Q: How can a small binder cover a helical surface where greasy and aromatic side chains lie among charged ones? The target is a DUF5082 domain-containing protein from Lachnospiraceae.

Target sequence: MGSLSDDRKKRDEERRIAGLKKEIQDLEVELKEYEVAKEKVQNAKANCNTEVTSWQETVGKFAQKEIKQPDVFEGEMANKLETYIDDAKEENDKGIEKAAELVTELGTQIDKINEKISFLNNSIDYKRSLI

Starting minibinder: SKLMRLFRKFRSILKKISKKVKEIREVMSEEDMSPKAPKKKAKKLQQLYALLKKATKVVKAMQVEVNKL

Backbone model:
Amino acid sequence: MGSLSDDRKKRDEERRIAGLKKEIQDLEVELKEYEVAKEKVQNAKANCNTEVTSWQETVGKFAQKEIKQPDVFEGEMANKLETYIDDAKEENDKGIEKAAELVTELGTQIDKINEKISFLNNSIDYKRSLI
Amino acid sequence: SKLMRLFRKFRSILKKISKKVKEIREVMSEEDMSPKAPKKKAKKLQQLYALLKKATKVVKAMQVEVNKL
């Protein structure tokens, strides 16, 4: 028959291991959530990058077709249209630039998510080593 | 005219894109250690993607109207 001290030591060890297993399980849930979130950001980044490229190409085709019809409209209407085109082009160029820059900056955000994933994996590995 | 309405629509979309980019940058600067932070970013990026598609569609419509001139 084992001593009462041996029985308590065994129960204390079992309690310690159960606690570690619960902590590992919780970390694994969090890790999976970050992995799913990373995929969503990567997919959204790729979609936005593709569409910025398509937007730039479409505007380029439009800009290649000059709106030079000096004998079609005169006076105020022709001036108003030209002003709208000029303003829209300037706003378009700034909008494309801002959107493209943002898409590039998302790489840093994905790097931060990867750092969190690495931290979680290391934490899980460490806790497993204590079992 | 239809072309002028399309240009006004295009400029309105460009303003919405600029605002959405600013919102996304604000979210990107937040220090949030939860999985909710990248999910929030992905949602706003999906909204930006929809706006970018609208911009392309309106430019194509403007091209059609310009070709009629």

A: It has to bury the nonpolar patches while leaving the charges water or a partner. All structures and binding effects here are computed estimates, untested by experiment.

Q: Binder V21, in helix 1, rests against target L102. Does V21F weaken or strengthen the association?

A: It is predicted to weaken it greatly. No reliable binding mode emerges, perhaps because the ring needs too much room.

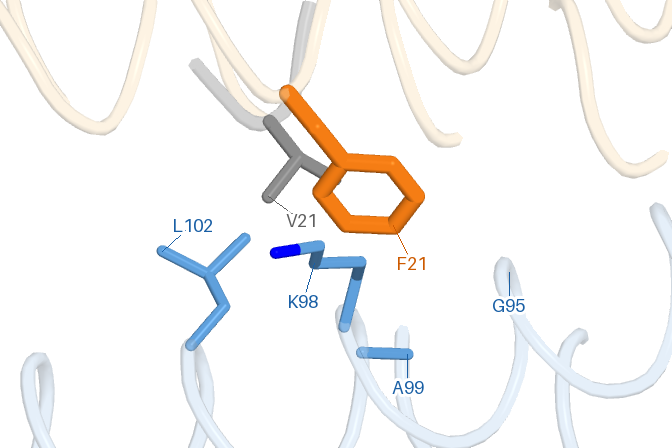
V21F beside target G95, K98, A99 and L102, with the old side chain gray, the new one orange and target residues blue. Dashes in these pictures mark polar contacts in a single prediction; the text goes by what most predictions agree on, which may be fewer bonds.

Q: In helix 2, binder A42 touches target K40 and V41, and binder K53 touches target E51. Which binds more tightly, A42E+K53Y or the running best?

A: The running best, in the predictions. E42 keeps K40 but loses V41, Y53 still meets E51, and binder M62 gains target F62. Either the added acid or the lost positive charge could be responsible.

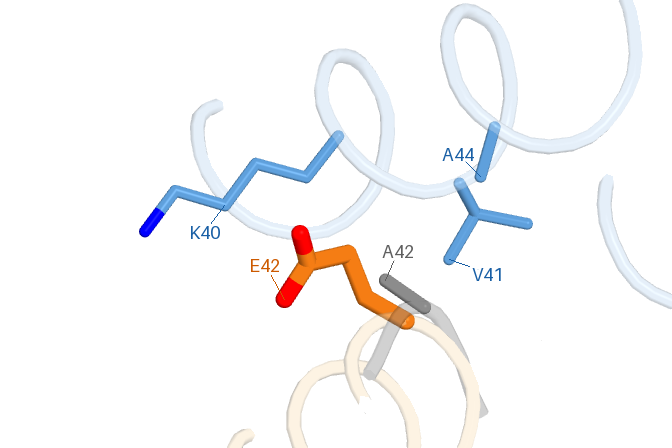
A42E beside target K40, V41 and A44.

Q: Binder R25, in helix 1, forms salt bridges with target E101 and E105. How does R25H change affinity?

A: Predicted affinity falls sharply, and the binder's placement becomes uncertain. Histidine, shorter and mostly neutral, probably cannot replace those charge pairs.

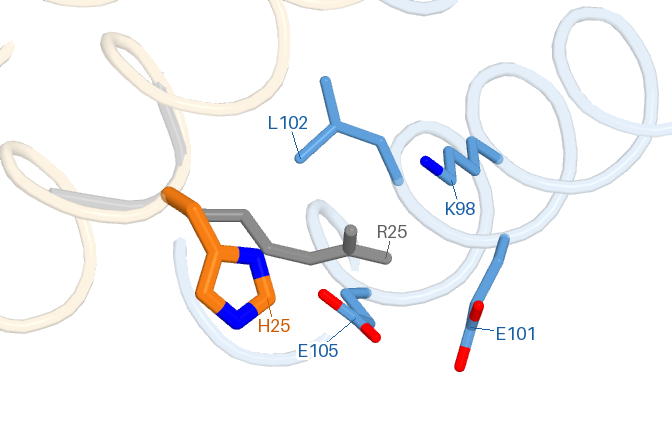
R25H, overlaid on the earlier design's pose, beside target K98, E101, L102 and E105.

Q: Binder V66, late in helix 2, touches target F62 and I67. Does V66Y impair binding?

A: Yes, modelled binding is impaired. Tyrosine adds target K65 and I85 and hydrogen-bonds to the K65 backbone, but contacts elsewhere with target V41, C48 and N92 disappear. Accommodating the ring may shift the binder.

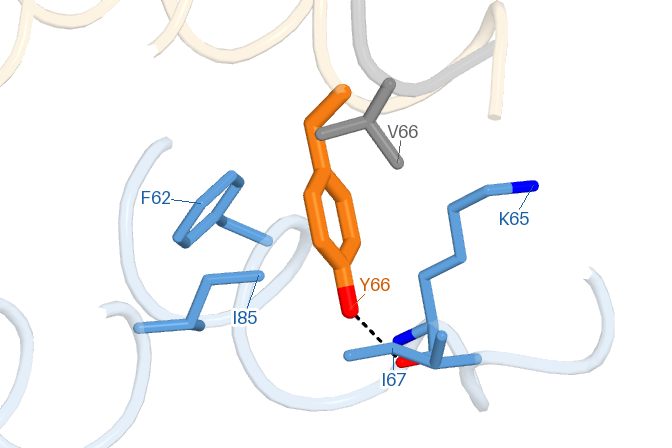
V66Y beside target F62, K65, I67 and I85.

Q: Back at binder V21, against target L102, does V21A weaken or strengthen the association?

A: It weakens the predicted association greatly, leaving no dependable pose. With phenylalanine also disfavored, this spot seems to suit an intermediate size.

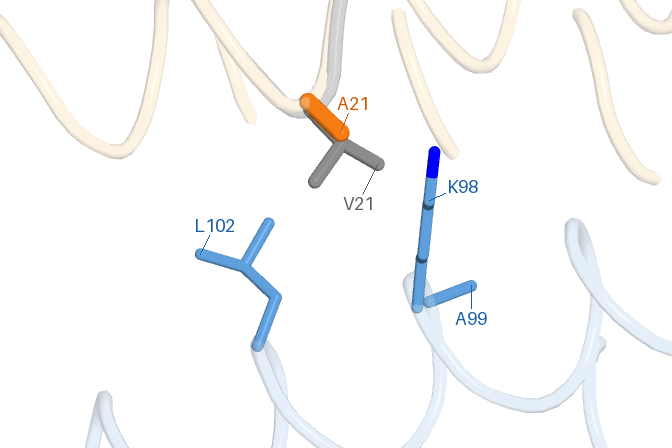
V21A, overlaid on the earlier design's pose, beside target K98, A99 and L102.

Q: Binder I24, a turn along, also leans on target L102. Which binds more tightly, I24V or the running best?

A: The running best, by a wide computed margin. The variant cannot be placed reliably; isoleucine's extra carbon may be needed to reach L102.

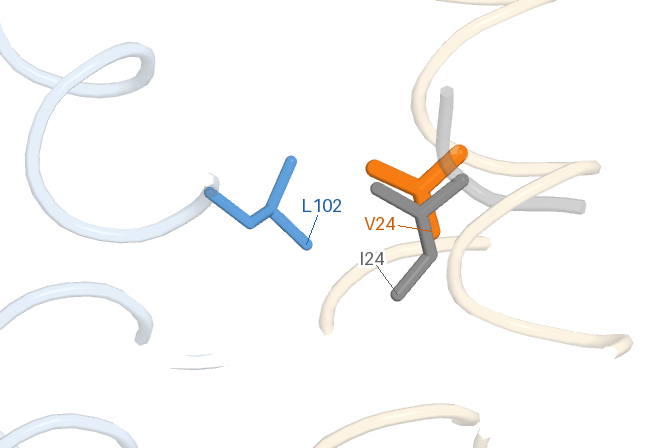
I24V beside target L102.

Q: Binder L14, in helix 1, sits against target W55, E91 and N92. How does L14P change affinity?

A: It raises predicted affinity greatly and becomes the running best. Proline keeps those partners. Hydrogen bonds involving backbone now link binder F10 to target N92 and binder T56 to target W55, and binder V21 reaches target A99, though some packing elsewhere is lost. Proline usually disrupts helices, but here its compact ring or a bend may improve the fit.

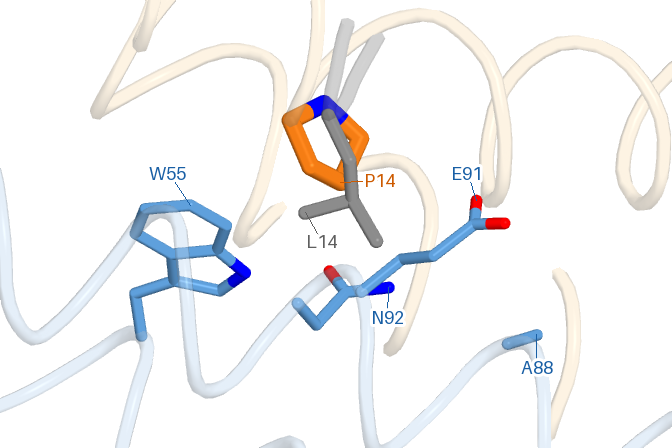
L14P beside target W55, A88, E91 and N92.

Q: With binder P14 now against target W55, E91 and N92, does P14I impair binding?

A: Yes, severely, in the prediction. Isoleucine retains only W55, and the new hydrogen bonds and A99 contact vanish. Its bulk, or the loss of proline's backbone shape, may undo the fit.

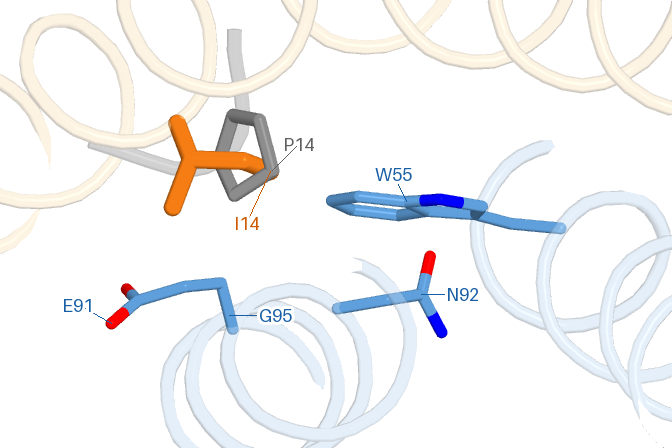
P14I beside target W55, E91, N92 and G95.

Q: Binder K53 lies against target E51. Does K53N weaken or strengthen the association?

A: It is expected to weaken it. Asparagine only grazes E51, and binder A42 loses target K40. Reach, and possibly charge, seems useful here.

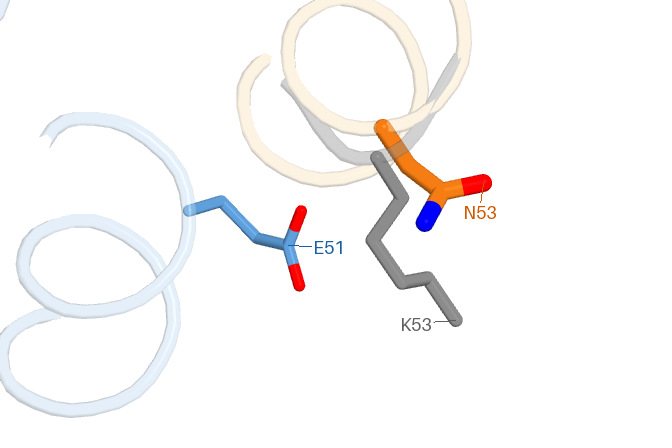
K53N beside target E51.

Q: Binder P35 opens helix 2 against target E33 and Y34, while P14 meets target W55, E91 and N92. Which binds more tightly, P14I+P35L or the running best?

A: The running best is predicted to bind far more tightly, and the variant has no trustworthy pose. P14I alone could account for that, so this trial says little about P35L.

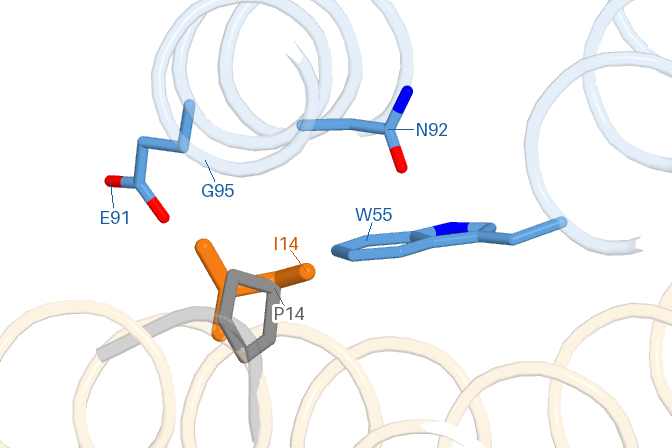
P14I beside target W55, E91, N92 and G95.

Q: Binder V59, in helix 2, touches the target's T58 and V59. How does V59I change affinity?

A: Predicted affinity is about unchanged, so valine stays. Isoleucine adds target F62, but hydrogen bonds elsewhere to target Y34 and W55 go, possibly cancelling the gain.

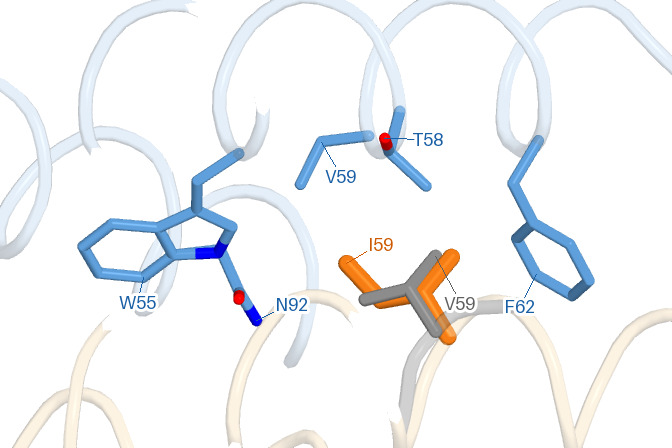
V59I beside target W55, T58, V59, F62 and N92.

Q: At binder P35, against target E33 and Y34, does P35I impair binding?

A: No, it improves predicted binding and is carried forward. Isoleucine keeps both neighbors and adds a backbone hydrogen bond to Y34, plausibly because it has the amide hydrogen that proline lacks.

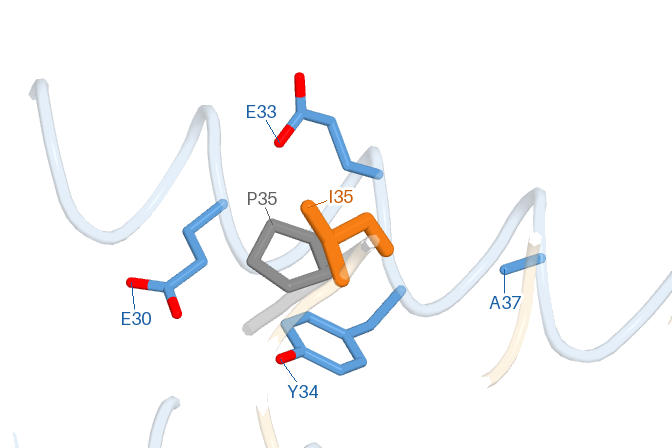
P35I beside target E30, E33, Y34 and A37.

Q: In helix 2, binder K53 touches target E51 and binder M62 touches target F62. Does K53L+M62I weaken or strengthen the association?

A: Neither, as modelled, and the pair is not kept. Both residues retain their partners. Packing may matter more than charge at binder position 53, although neither substitution is isolated.

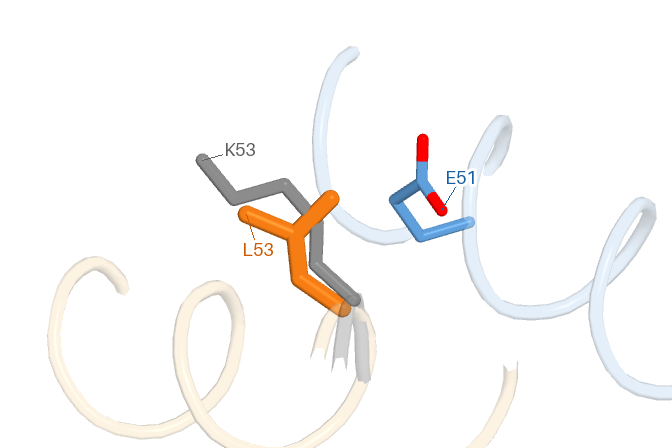
K53L beside target E51.

Q: Binder P14 still meets target W55, E91 and N92. With I35 in place, which binds more tightly, P14I or the running best?

A: The running best, again by a large predicted margin. Isoleucine touches W55 and E91 but misses N92, and binder F10 loses its backbone hydrogen bond there. Close approach to N92 appears important.

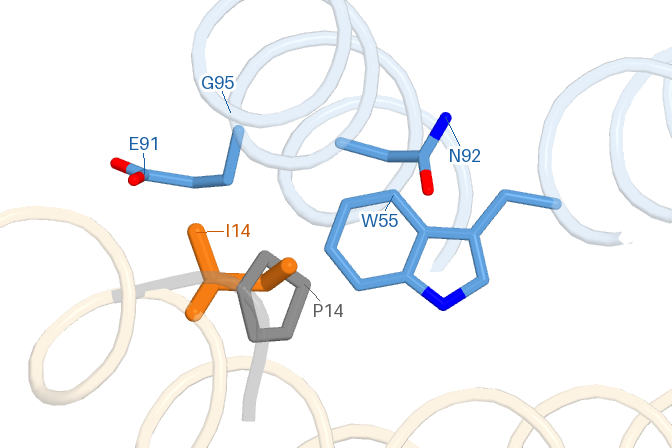
P14I beside target W55, E91, N92 and G95.

Q: Binder V21 now nestles among target K98, A99 and L102. How does V21A change affinity here?

A: It lowers computed affinity, though less drastically than before. Alanine reaches only L102, and backbone hydrogen bonds to distant target Y34 are lost, suggesting that valine helps seat the whole binder.

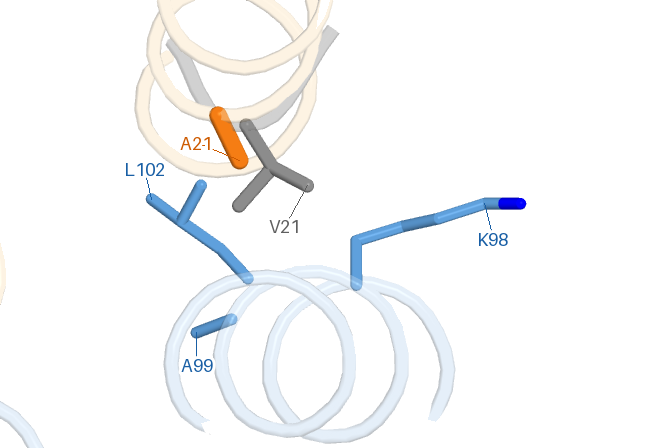
V21A beside target K98, A99 and L102.

Q: Binder F10, in helix 1, touches target F62, A88, K89 and N92, with a backbone hydrogen bond to N92. Binder P38, in helix 2, touches target Y34, A37 and I113. Does F10D+P38V impair binding?

A: No, predicted binding improves, making this the running best. D10 gives up the ring's packing but hydrogen-bonds to N92, and V38 keeps only I113. Binder M28 gains a backbone hydrogen bond to target Q109, and binder M33 reaches target K112. Aspartate may suit the N92 amide, and valine may relax the helix, but neither can be credited alone.

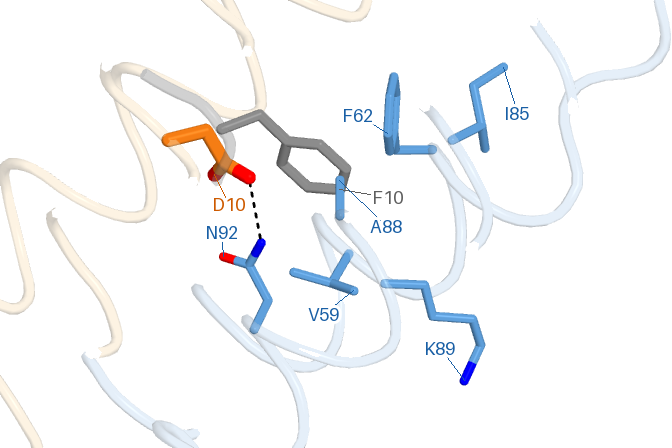
F10D beside target V59, F62, I85, A88, K89 and N92.

Q: Binder F7, in helix 1, lies among target F62, L81, Y84, I85 and A88. Does F7I weaken or strengthen the association?

A: Neither, by prediction, so phenylalanine stays. Isoleucine keeps just Y84 and I85, but binder L3, R11 and V66 pick up target L81, A88 and F62 respectively, which may compensate.

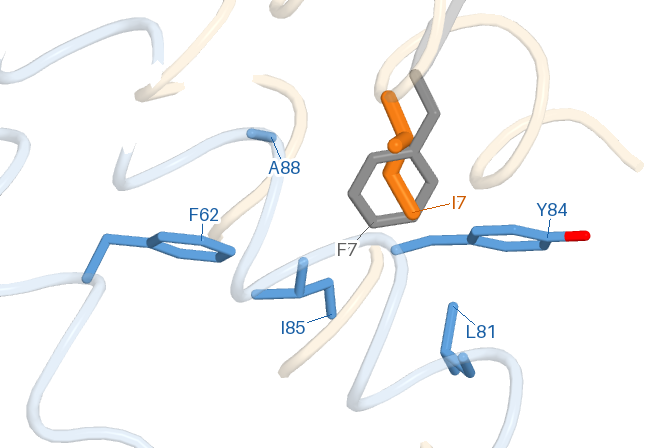
F7I beside target F62, L81, Y84, I85 and A88.

Q: Which design ranks highest overall?

A: F10D+L14P+P35I+P38V, which is predicted to bind far better than the start and has a confidently modelled interface.

Its sequence: SKLMRLFRKDRSIPKKISKKVKEIREVMSEEDMSIKAVKKKAKKLQQLYALLKKATKVVKAMQVEVNKL

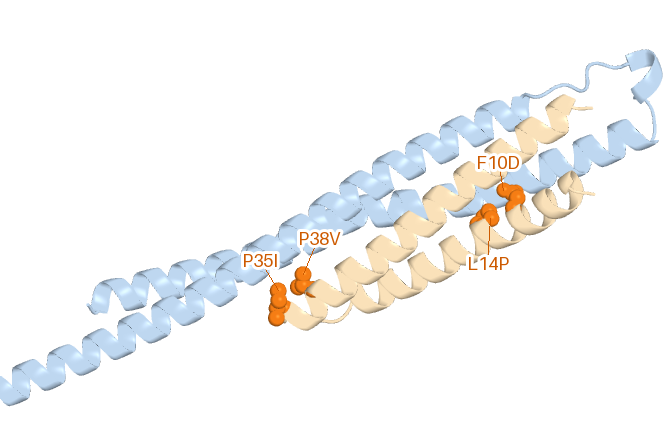
The whole final complex, with the target pale blue, the binder pale orange and side chains that differ from the start as orange spheres.

Q: What does this target want from a binder?

A: Along binder helix 1, the predictions favor P14 against target W55, E91 and N92, the branched hydrophobes V21 and I24 at target L102, and a long, positive R25 near target E105. In helix 2 they favor I35, with its backbone bond to target Y34, and a residue at 53 long enough to reach target E51. Binder D10 and V38 are favored as a pair, while binder positions 7 and 59 tolerate isoleucine.

On the binder, the predictions argue against leucine or isoleucine at 14, alanine or phenylalanine at 21, valine at 24, histidine at 25, asparagine at 53, tyrosine at 66, and the A42E+K53Y pair. They seem to reward a close fit along both helices more than extra contacts at any one spot.